# Side-chain substitutions in a minibinder against a DUF192 protein

The target was a DUF192 domain-containing protein from Spirochaetaceae.

Target sequence: MPRILIFLLFLISSCSASDNNFSTIQIGDLTFRVEIAETAESRRQGLMNRKSLPSDEGMLFIFEQEQKMSFWMKNTSIPLSIAYISKAGIIREIYKMKPFSEKTVSSRTSVLYALEVNDGFFERHGIKEGDKVQFSP

Starting binder sequence: MGKFKSAKDIMKAFFEYMKKNPELFELSEEDIETVEEALYEFLEGIDDWEDEDIDDEDYKVAYYVIKFLMEEQGIPLPVDFEEFKKIAKKLQ

A model of the two together, with the target as the first chain:
Amino acid sequence: MPRILIFLLFLISSCSASDNNFSTIQIGDLTFRVEIAETAESRRQGLMNRKSLPSDEGMLFIFEQEQKMSFWMKNTSIPLSIAYISKAGIIREIYKMKPFSEKTVSSRTSVLYALEVNDGFFERHGIKEGDKVQFSP
Amino acid sequence: MGKFKSAKDIMKAFFEYMKKNPELFELSEEDIETVEEALYEFLEGIDDWEDEDIDDEDYKVAYYVIKFLMEEQGIPLPVDFEEFKKIAKKLQ
Repeated sequence: MPRILIFLLFLISSCSASDNNFSTIQIGDLTFRVEIAETAESRRQGLMNRKSLPSDEGMLFIFEQEQKMSFWMKNTSIPLSIAYISKAGIIREIYKMKPFSEKTVSSRTSVLYALEVNDGFFERHGIKEGDKVQFSP
Repeated sequence: MGKFKSAKDIMKAFFEYMKKNPELFELSEEDIETVEEALYEFLEGIDDWEDEDIDDEDYKVAYYVIKFLMEEQGIPLPVDFEEFKKIAKKLQ
């Protein structure tokens, strides 16, 4: 077991590429994977310079406290939609985001989470404002 | 005359202009086919963009999407945003 602990330290260093941790969330009957952006650095990077996002995945931005949020599509080629989600997991607001646009898309309310998905994802799955997100382990 | 209702309309109109004037954009017939396939695959991936008044942001979105799609195929777009916008506005 001591060799595994030493290699775990090296794997932790080499797993710096795994700063893009994933989790599963559920909305109604839909369960899908999200990449977690919970550090200032990962939130700032977001989906910039990505060529694609799998149709059944998203990115979940997590903040330390509820606040009004502003997002943009600078250097982001993927057509996206964003849901602003309260601490209680309620989708408060949904917006479409045009690729490469530097106009901010801001929440009107204080929220704890933002969920970015491919454009059309919410419509295809019947997801609307007022729906509850379950952050399952 | 018809007006653009979204950045998608701008993209389609500009591509048709390139297709009719390939020499102005240094495009071969193969380049045109490649760009057409990439553009329409991209447009199929978009369900709907809300209708808005067209402004400079919509021209910028259209420009960078076309530029991105072409550059992914190794094909440069030989105009900058100002020339793109000037051309696109005449295509309404």

All structures and binding outcomes described here came from prediction, and none was measured.

## Candidate 1: V61L + Y64M

V61L + Y64M, both in the binder's third helix, came out behind the starting design in the prediction. The pair enlarged an aliphatic side chain and exchanged an aromatic ring for a flexible thioether. Neither design could be placed reliably on the target, so contacts offered no explanation. The start remained the running best.

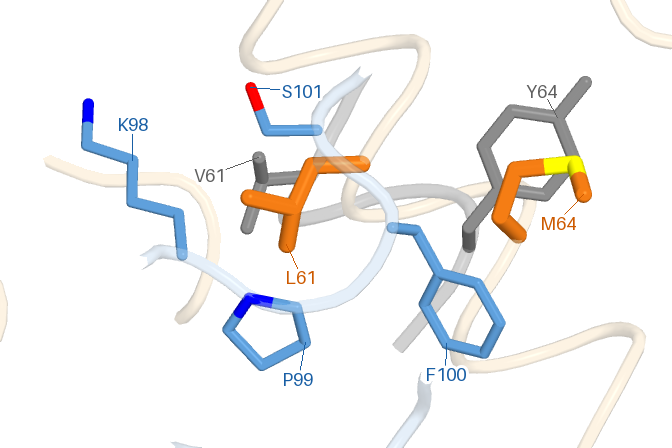
Binder substitutions V61L + Y64M near target K98, P99, F100 and S101, with old side chains gray, new ones orange and target residues blue. Throughout, dashed lines are the polar contacts of just the one model drawn; some don't hold up in repeat predictions, and the text doesn't count them.

## Candidate 2: V35I + I46Q

V35I + I46Q was predicted to be deleterious relative to the start. Binder position 35, in the second helix, gained a carbon, while loop position 46 traded a hydrocarbon for a polar amide. The binding mode stayed uncertain, leaving the setback unexplained.

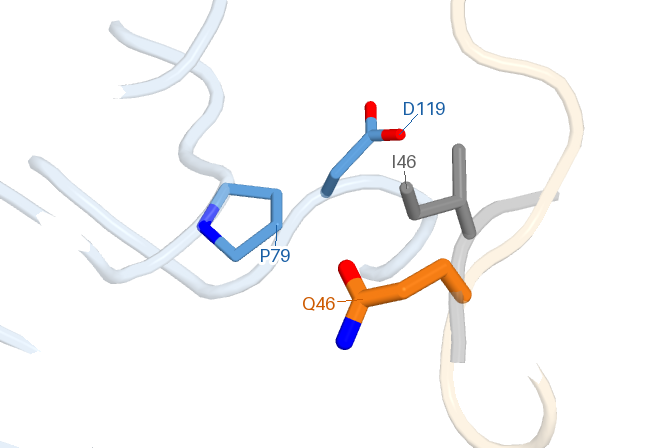
Binder substitution I46Q, with target P79 and D119.

## Candidate 3: I46A + F68I

With I46A + F68I, the binder came out behind the start in the prediction. Both substitutions removed hydrophobic bulk, one from the loop and one from the third helix. Without a dependable model of the complex, the loss could not be assigned to any contact.

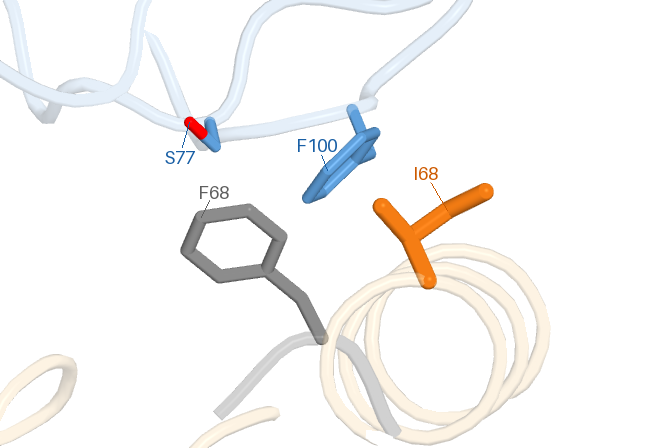
Binder substitution F68I, with target S77 and F100.

## Candidate 4: V61S + V65L

The prediction put V61S + V65L behind the starting design. Two valines in the binder's third helix became a small polar serine and a larger leucine. The binder still lacked a well-defined position on the target.

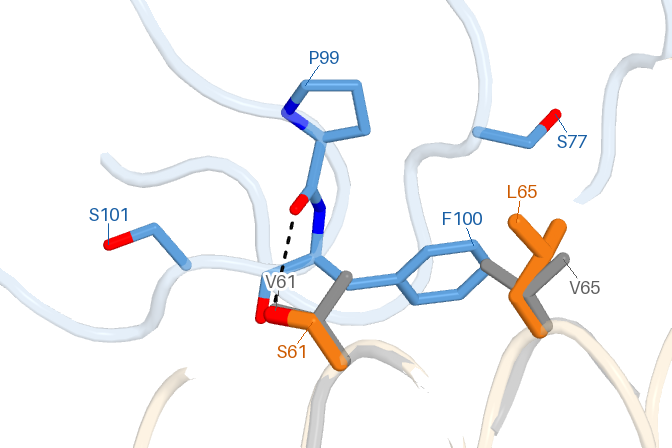
Binder substitutions V61S + V65L near target S77, P99, F100 and S101, with the old binder superimposed on the new pose.

## Candidate 5: F42M + E57K

F42M + E57K was predicted to be deleterious, and the start stayed the running best. The binder lost an aromatic ring from its second helix and reversed a charge in its third. Its placement remained too uncertain to reveal which change mattered.

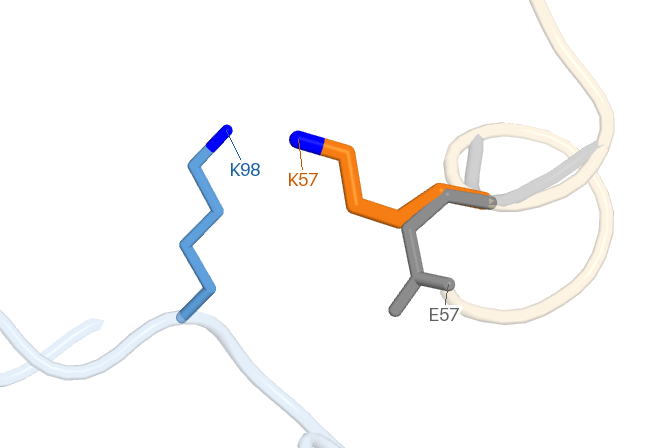
Binder substitution E57K near target K98, with the old binder superimposed on the new pose.

## Candidate 6: F42Y + D47T

F42Y + D47T came out ahead of the start in the prediction and became the running best. A well-defined complex now appeared. Binder Y42, in the second helix, rested against target P79 and hydrogen-bonded to the backbone of target S77. In the loop, binder T47 hydrogen-bonded to target K96 and D119, also engaging D119 through its backbone and by close packing.

Tyrosine plausibly supplied a hydrogen-bond donor that phenylalanine lacked, while neutral threonine may have suited the acidic target D119 better than aspartate did. Their contributions could not be separated, and both were carried forward.

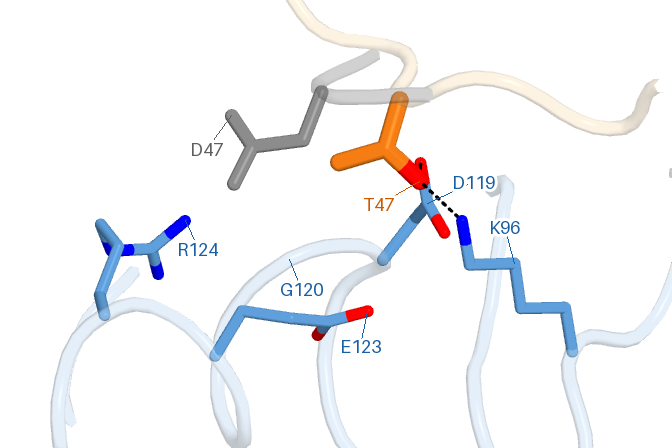
Binder substitution D47T, with target K96, D119, G120, E123 and R124.

## Candidate 7: D58Q + V65M

Added to candidate 6, D58Q + V65M was predicted to be deleterious. In the third helix, binder D58 had formed a salt bridge with target K98, and binder V65 had nestled against target P99 and F100. The variant could no longer be placed reliably. Losing the charge, lengthening the hydrophobic side chain, or both may have been responsible.

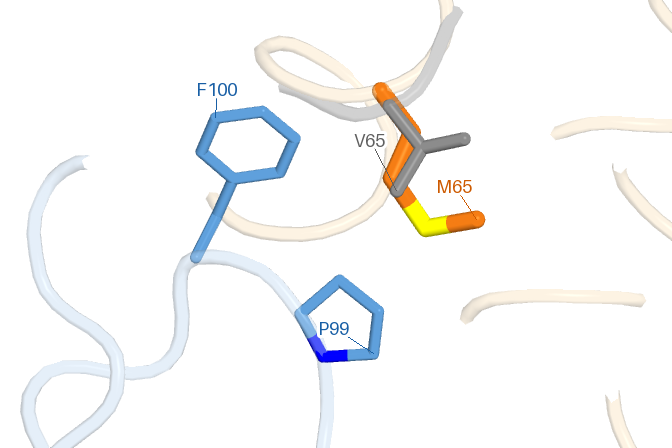
Binder substitution V65M, with target P99 and F100.

## Candidate 8: I46H + E72T

In the prediction, I46H + E72T came out behind the running best. Binder I46 had lain against target P79, while binder E72, in the third helix, had made a salt bridge with target K51. The arrangement of the complex became uncertain. A short, neutral threonine could not preserve that ion pair, and histidine may have fitted the proline less well.

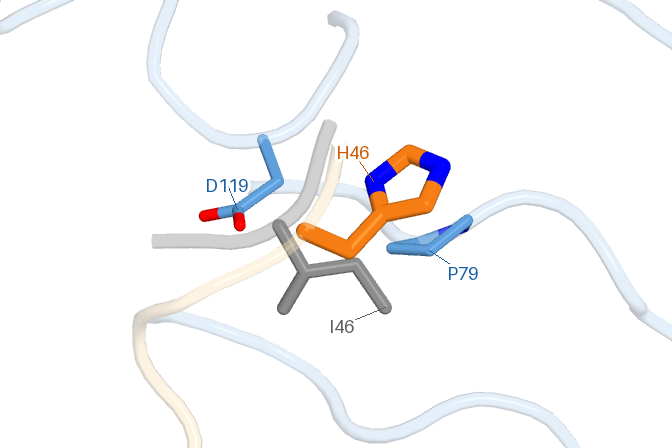
Binder substitution I46H, with target P79 and D119.

## Candidate 9: E57R + Y64I

E57R + Y64I was predicted to be strongly deleterious against candidate 6. Binder E57 had hydrogen-bonded to target S101 and the backbone of target E102 while lying against target K103. Binder Y64 had contacted the ring of target F100. No dependable binding mode survived. Arginine probably sat poorly beside a lysine, and isoleucine gave up an aromatic surface, but neither effect was isolated.

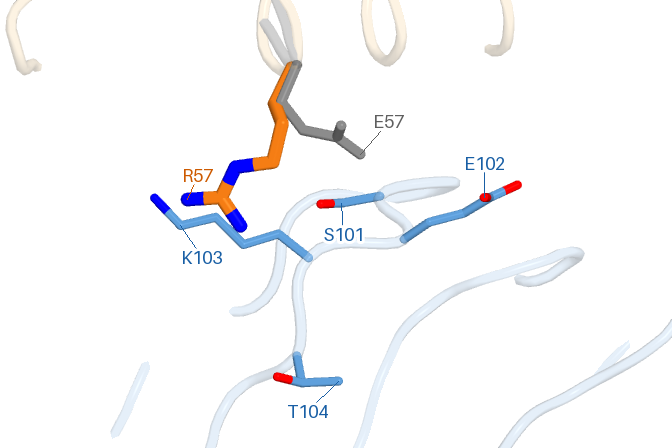
Binder substitution E57R near target S101, E102, K103 and T104, with the variant superimposed on the earlier pose.

## Candidate 10: I46T + E57D

I46T + E57D was predicted to be strongly beneficial and replaced candidate 6 as the running best. The substituted residues kept their partners. Binder T46 still met target P79, and binder D57 retained the hydrogen bonds to target S101 and the E102 backbone, along with the packing against S101 and K103.

The new contacts lay elsewhere. Binder W49, in the loop, now touched target P79 and hydrogen-bonded to target D119, and binder K60 formed a salt bridge with target E102. The smaller side chains may have let their neighbors settle closer, although neither could be credited alone. Both were carried forward.

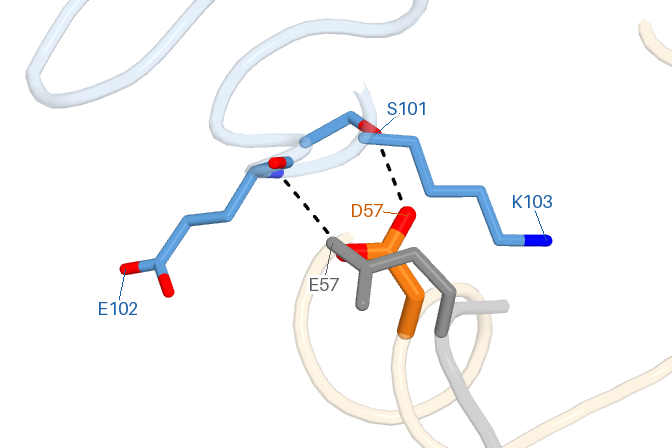
Binder substitution E57D, with target S101, E102 and K103.

## Candidate 11: W49L + V65M

The prediction placed W49L + V65M far behind candidate 10. Binder W49 had spread across target P79, K98 and P99 and hydrogen-bonded to D119, whereas leucine reached only target K96 and K98. Binder Y42 also lost its hold on target S77 and P79, and binder T47 its hydrogen bond to target K96.

Binder M65 kept the valine's contacts with target P99 and F100. This pattern pointed toward the missing indole, though V65M had also featured in an earlier setback and could not be cleared.

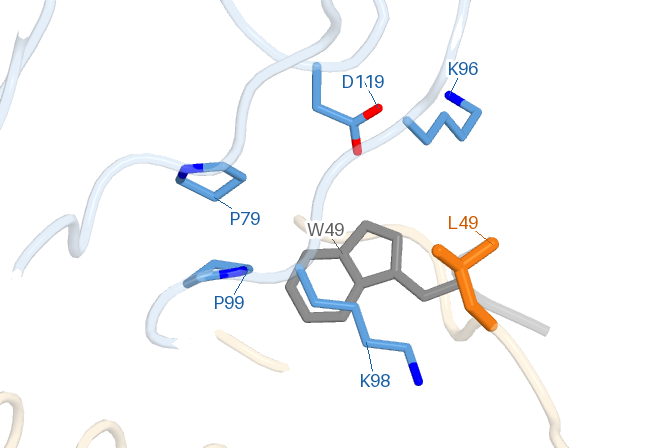
Binder substitution W49L, with target P79, K96, K98, P99 and D119.

## Candidate 12: Y64I + E72W

Relative to the running best, Y64I + E72W was predicted to be strongly deleterious. It removed both the binder ring that had met target F100 and the carboxylate that had paired with target K51. The variant had no trustworthy placement, consistent with one or both contacts helping to seat the third helix.

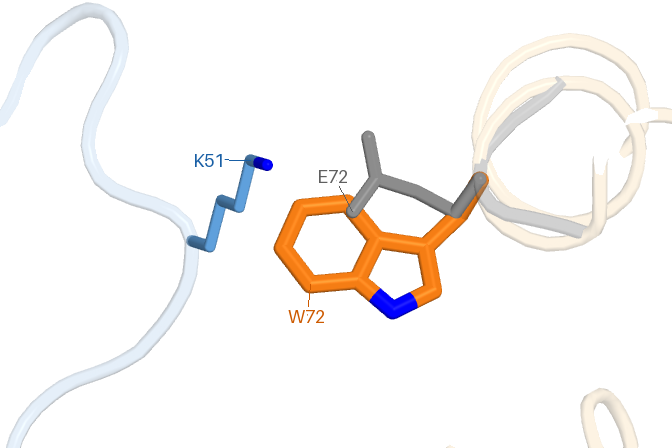
Binder substitution E72W near target K51, with the variant superimposed on the earlier pose.

## Candidate 13: G45H + E72Y

G45H + E72Y came out far behind the running best in the prediction. Binder G45, in the loop, had only grazed target D119 and R124, and histidine found no consistent partner. Binder Y72 still lay against target K51, but without the salt bridge. Packing alone may have been a poor replacement for charge, or the loop may have needed glycine's flexibility.

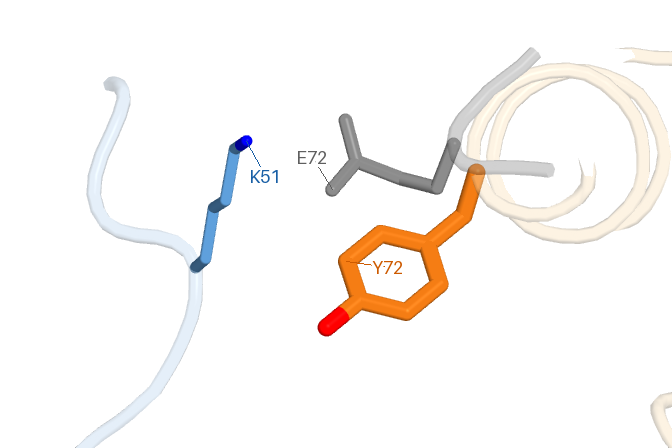
Binder substitution E72Y, with target K51.

## Candidate 14: K60R + F68I

The third-helix pair K60R + F68I was predicted to be deleterious against candidate 10. Although still positive, binder R60 touched target E102 without forming the lysine's salt bridge. Binder I68 kept contact with target F100 but no longer reached S77.

Elsewhere, the hydrogen bonds from binder Y42 and W49 disappeared, as did the packing of binder E72 against target K51. Preserving charge and hydrophobicity was apparently not enough when side-chain shape changed.

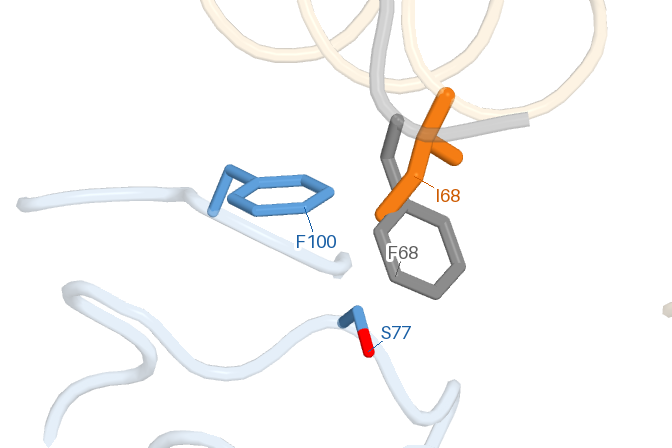
Binder substitution F68I, with target S77 and F100.

## Candidate 15: D51Q + D58L

With D51Q + D58L, the design fell far behind the running best in the prediction. Binder D51 in the loop and D58 in the third helix had both formed salt bridges with target K98. Their neutral replacements left the complex poorly defined, suggesting that acidic groups around this lysine helped orient the binder.

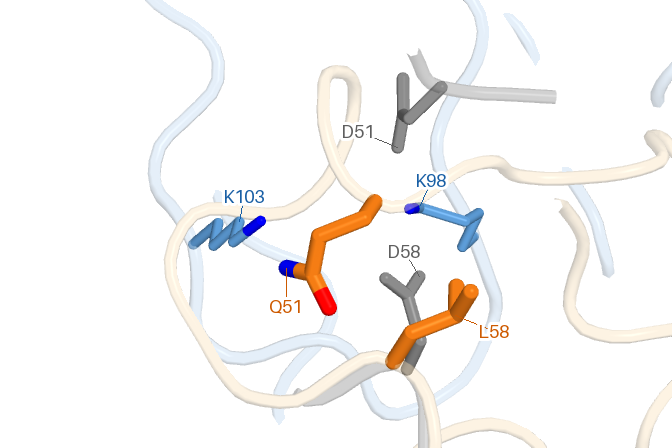
Binder substitutions D51Q + D58L near target K98 and K103, with the variant superimposed on the earlier pose.

## Candidate 16: T47D + V61I

T47D + V61I was predicted to be strongly deleterious relative to candidate 10. The restored binder D47 gained a salt bridge with target K96 and kept its backbone hydrogen bond to target D119, but brought negative charge close to target D119 and E123. Binder I61 retained the valine's contacts with target K98 and S101 while losing P99.

Binder D48 also lost its backbone hydrogen bond to target K96, and binder W49 parted from target P79 and D119. Repulsion may have outweighed the new ion pair, although the bulkier isoleucine could also have disturbed the fit.

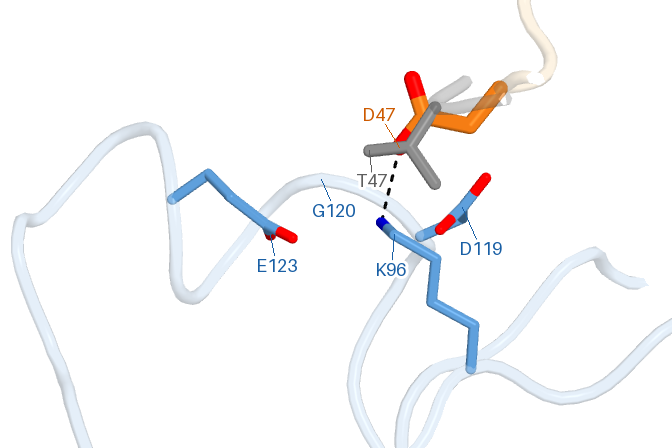
Binder substitution T47D, with target K96, D119, G120 and E123.

## Candidate 17: D51F + Y64F

The prediction left D51F + Y64F far behind the running best. Binder F51 gave up the salt bridge with target K98 and made no lasting contact in return. Binder F64 still met target F100, as the tyrosine had. The lost charge seemed the likelier cause, though a role for the tyrosine hydroxyl was not excluded.

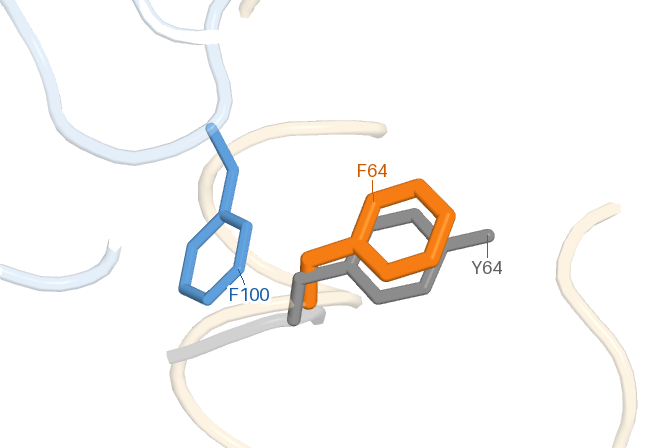
Binder substitution Y64F, with target F100.

## The final design: F42Y + I46T + D47T + E57D

Candidate 10 was the overall best. It came out far ahead of the start in the prediction, with a confidently modelled interface.

Final binder sequence: MGKFKSAKDIMKAFFEYMKKNPELFELSEEDIETVEEALYEYLEGTTDWEDEDIDDDDYKVAYYVIKFLMEEQGIPLPVDFEEFKKIAKKLQ

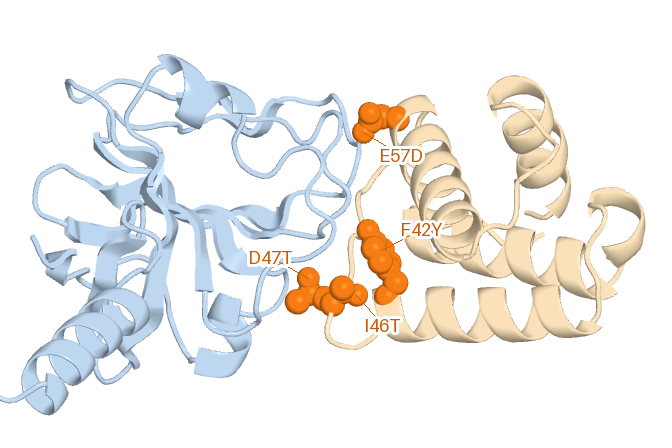
The whole final complex, with the target pale blue, the binder pale orange and side chains that differ from the start as orange spheres.

## What the predictions favored

The modelled site consisted mostly of target loops, combining prolines and a phenylalanine with charged residues. Around target P79, the predictions favored binder Y42 and W49, aromatic side chains that could also hydrogen-bond, together with a compact T46. Beside target K96 and D119, they favored a neutral, polar T47, supported by the backbone of binder D48. Target P99 and F100 were covered by the third helix, with valines at binder positions 61 and 65 and aromatic rings at 64 and 68.

The favored design also matched charges: binder D51 and D58 with target K98, binder D55 with target K103, binder E72 with target K51, and binder K60 with target E102. A short acidic side chain at binder position 57 suited target S101 and the neighboring backbone.

Because substitutions came in pairs, each single-position preference remained an inference. Taken together, the predictions argued against neutralizing the acids that faced target lysines, making binder position 47 negative or 57 positive, enlarging the interface valines, and replacing the interface aromatics with aliphatic side chains.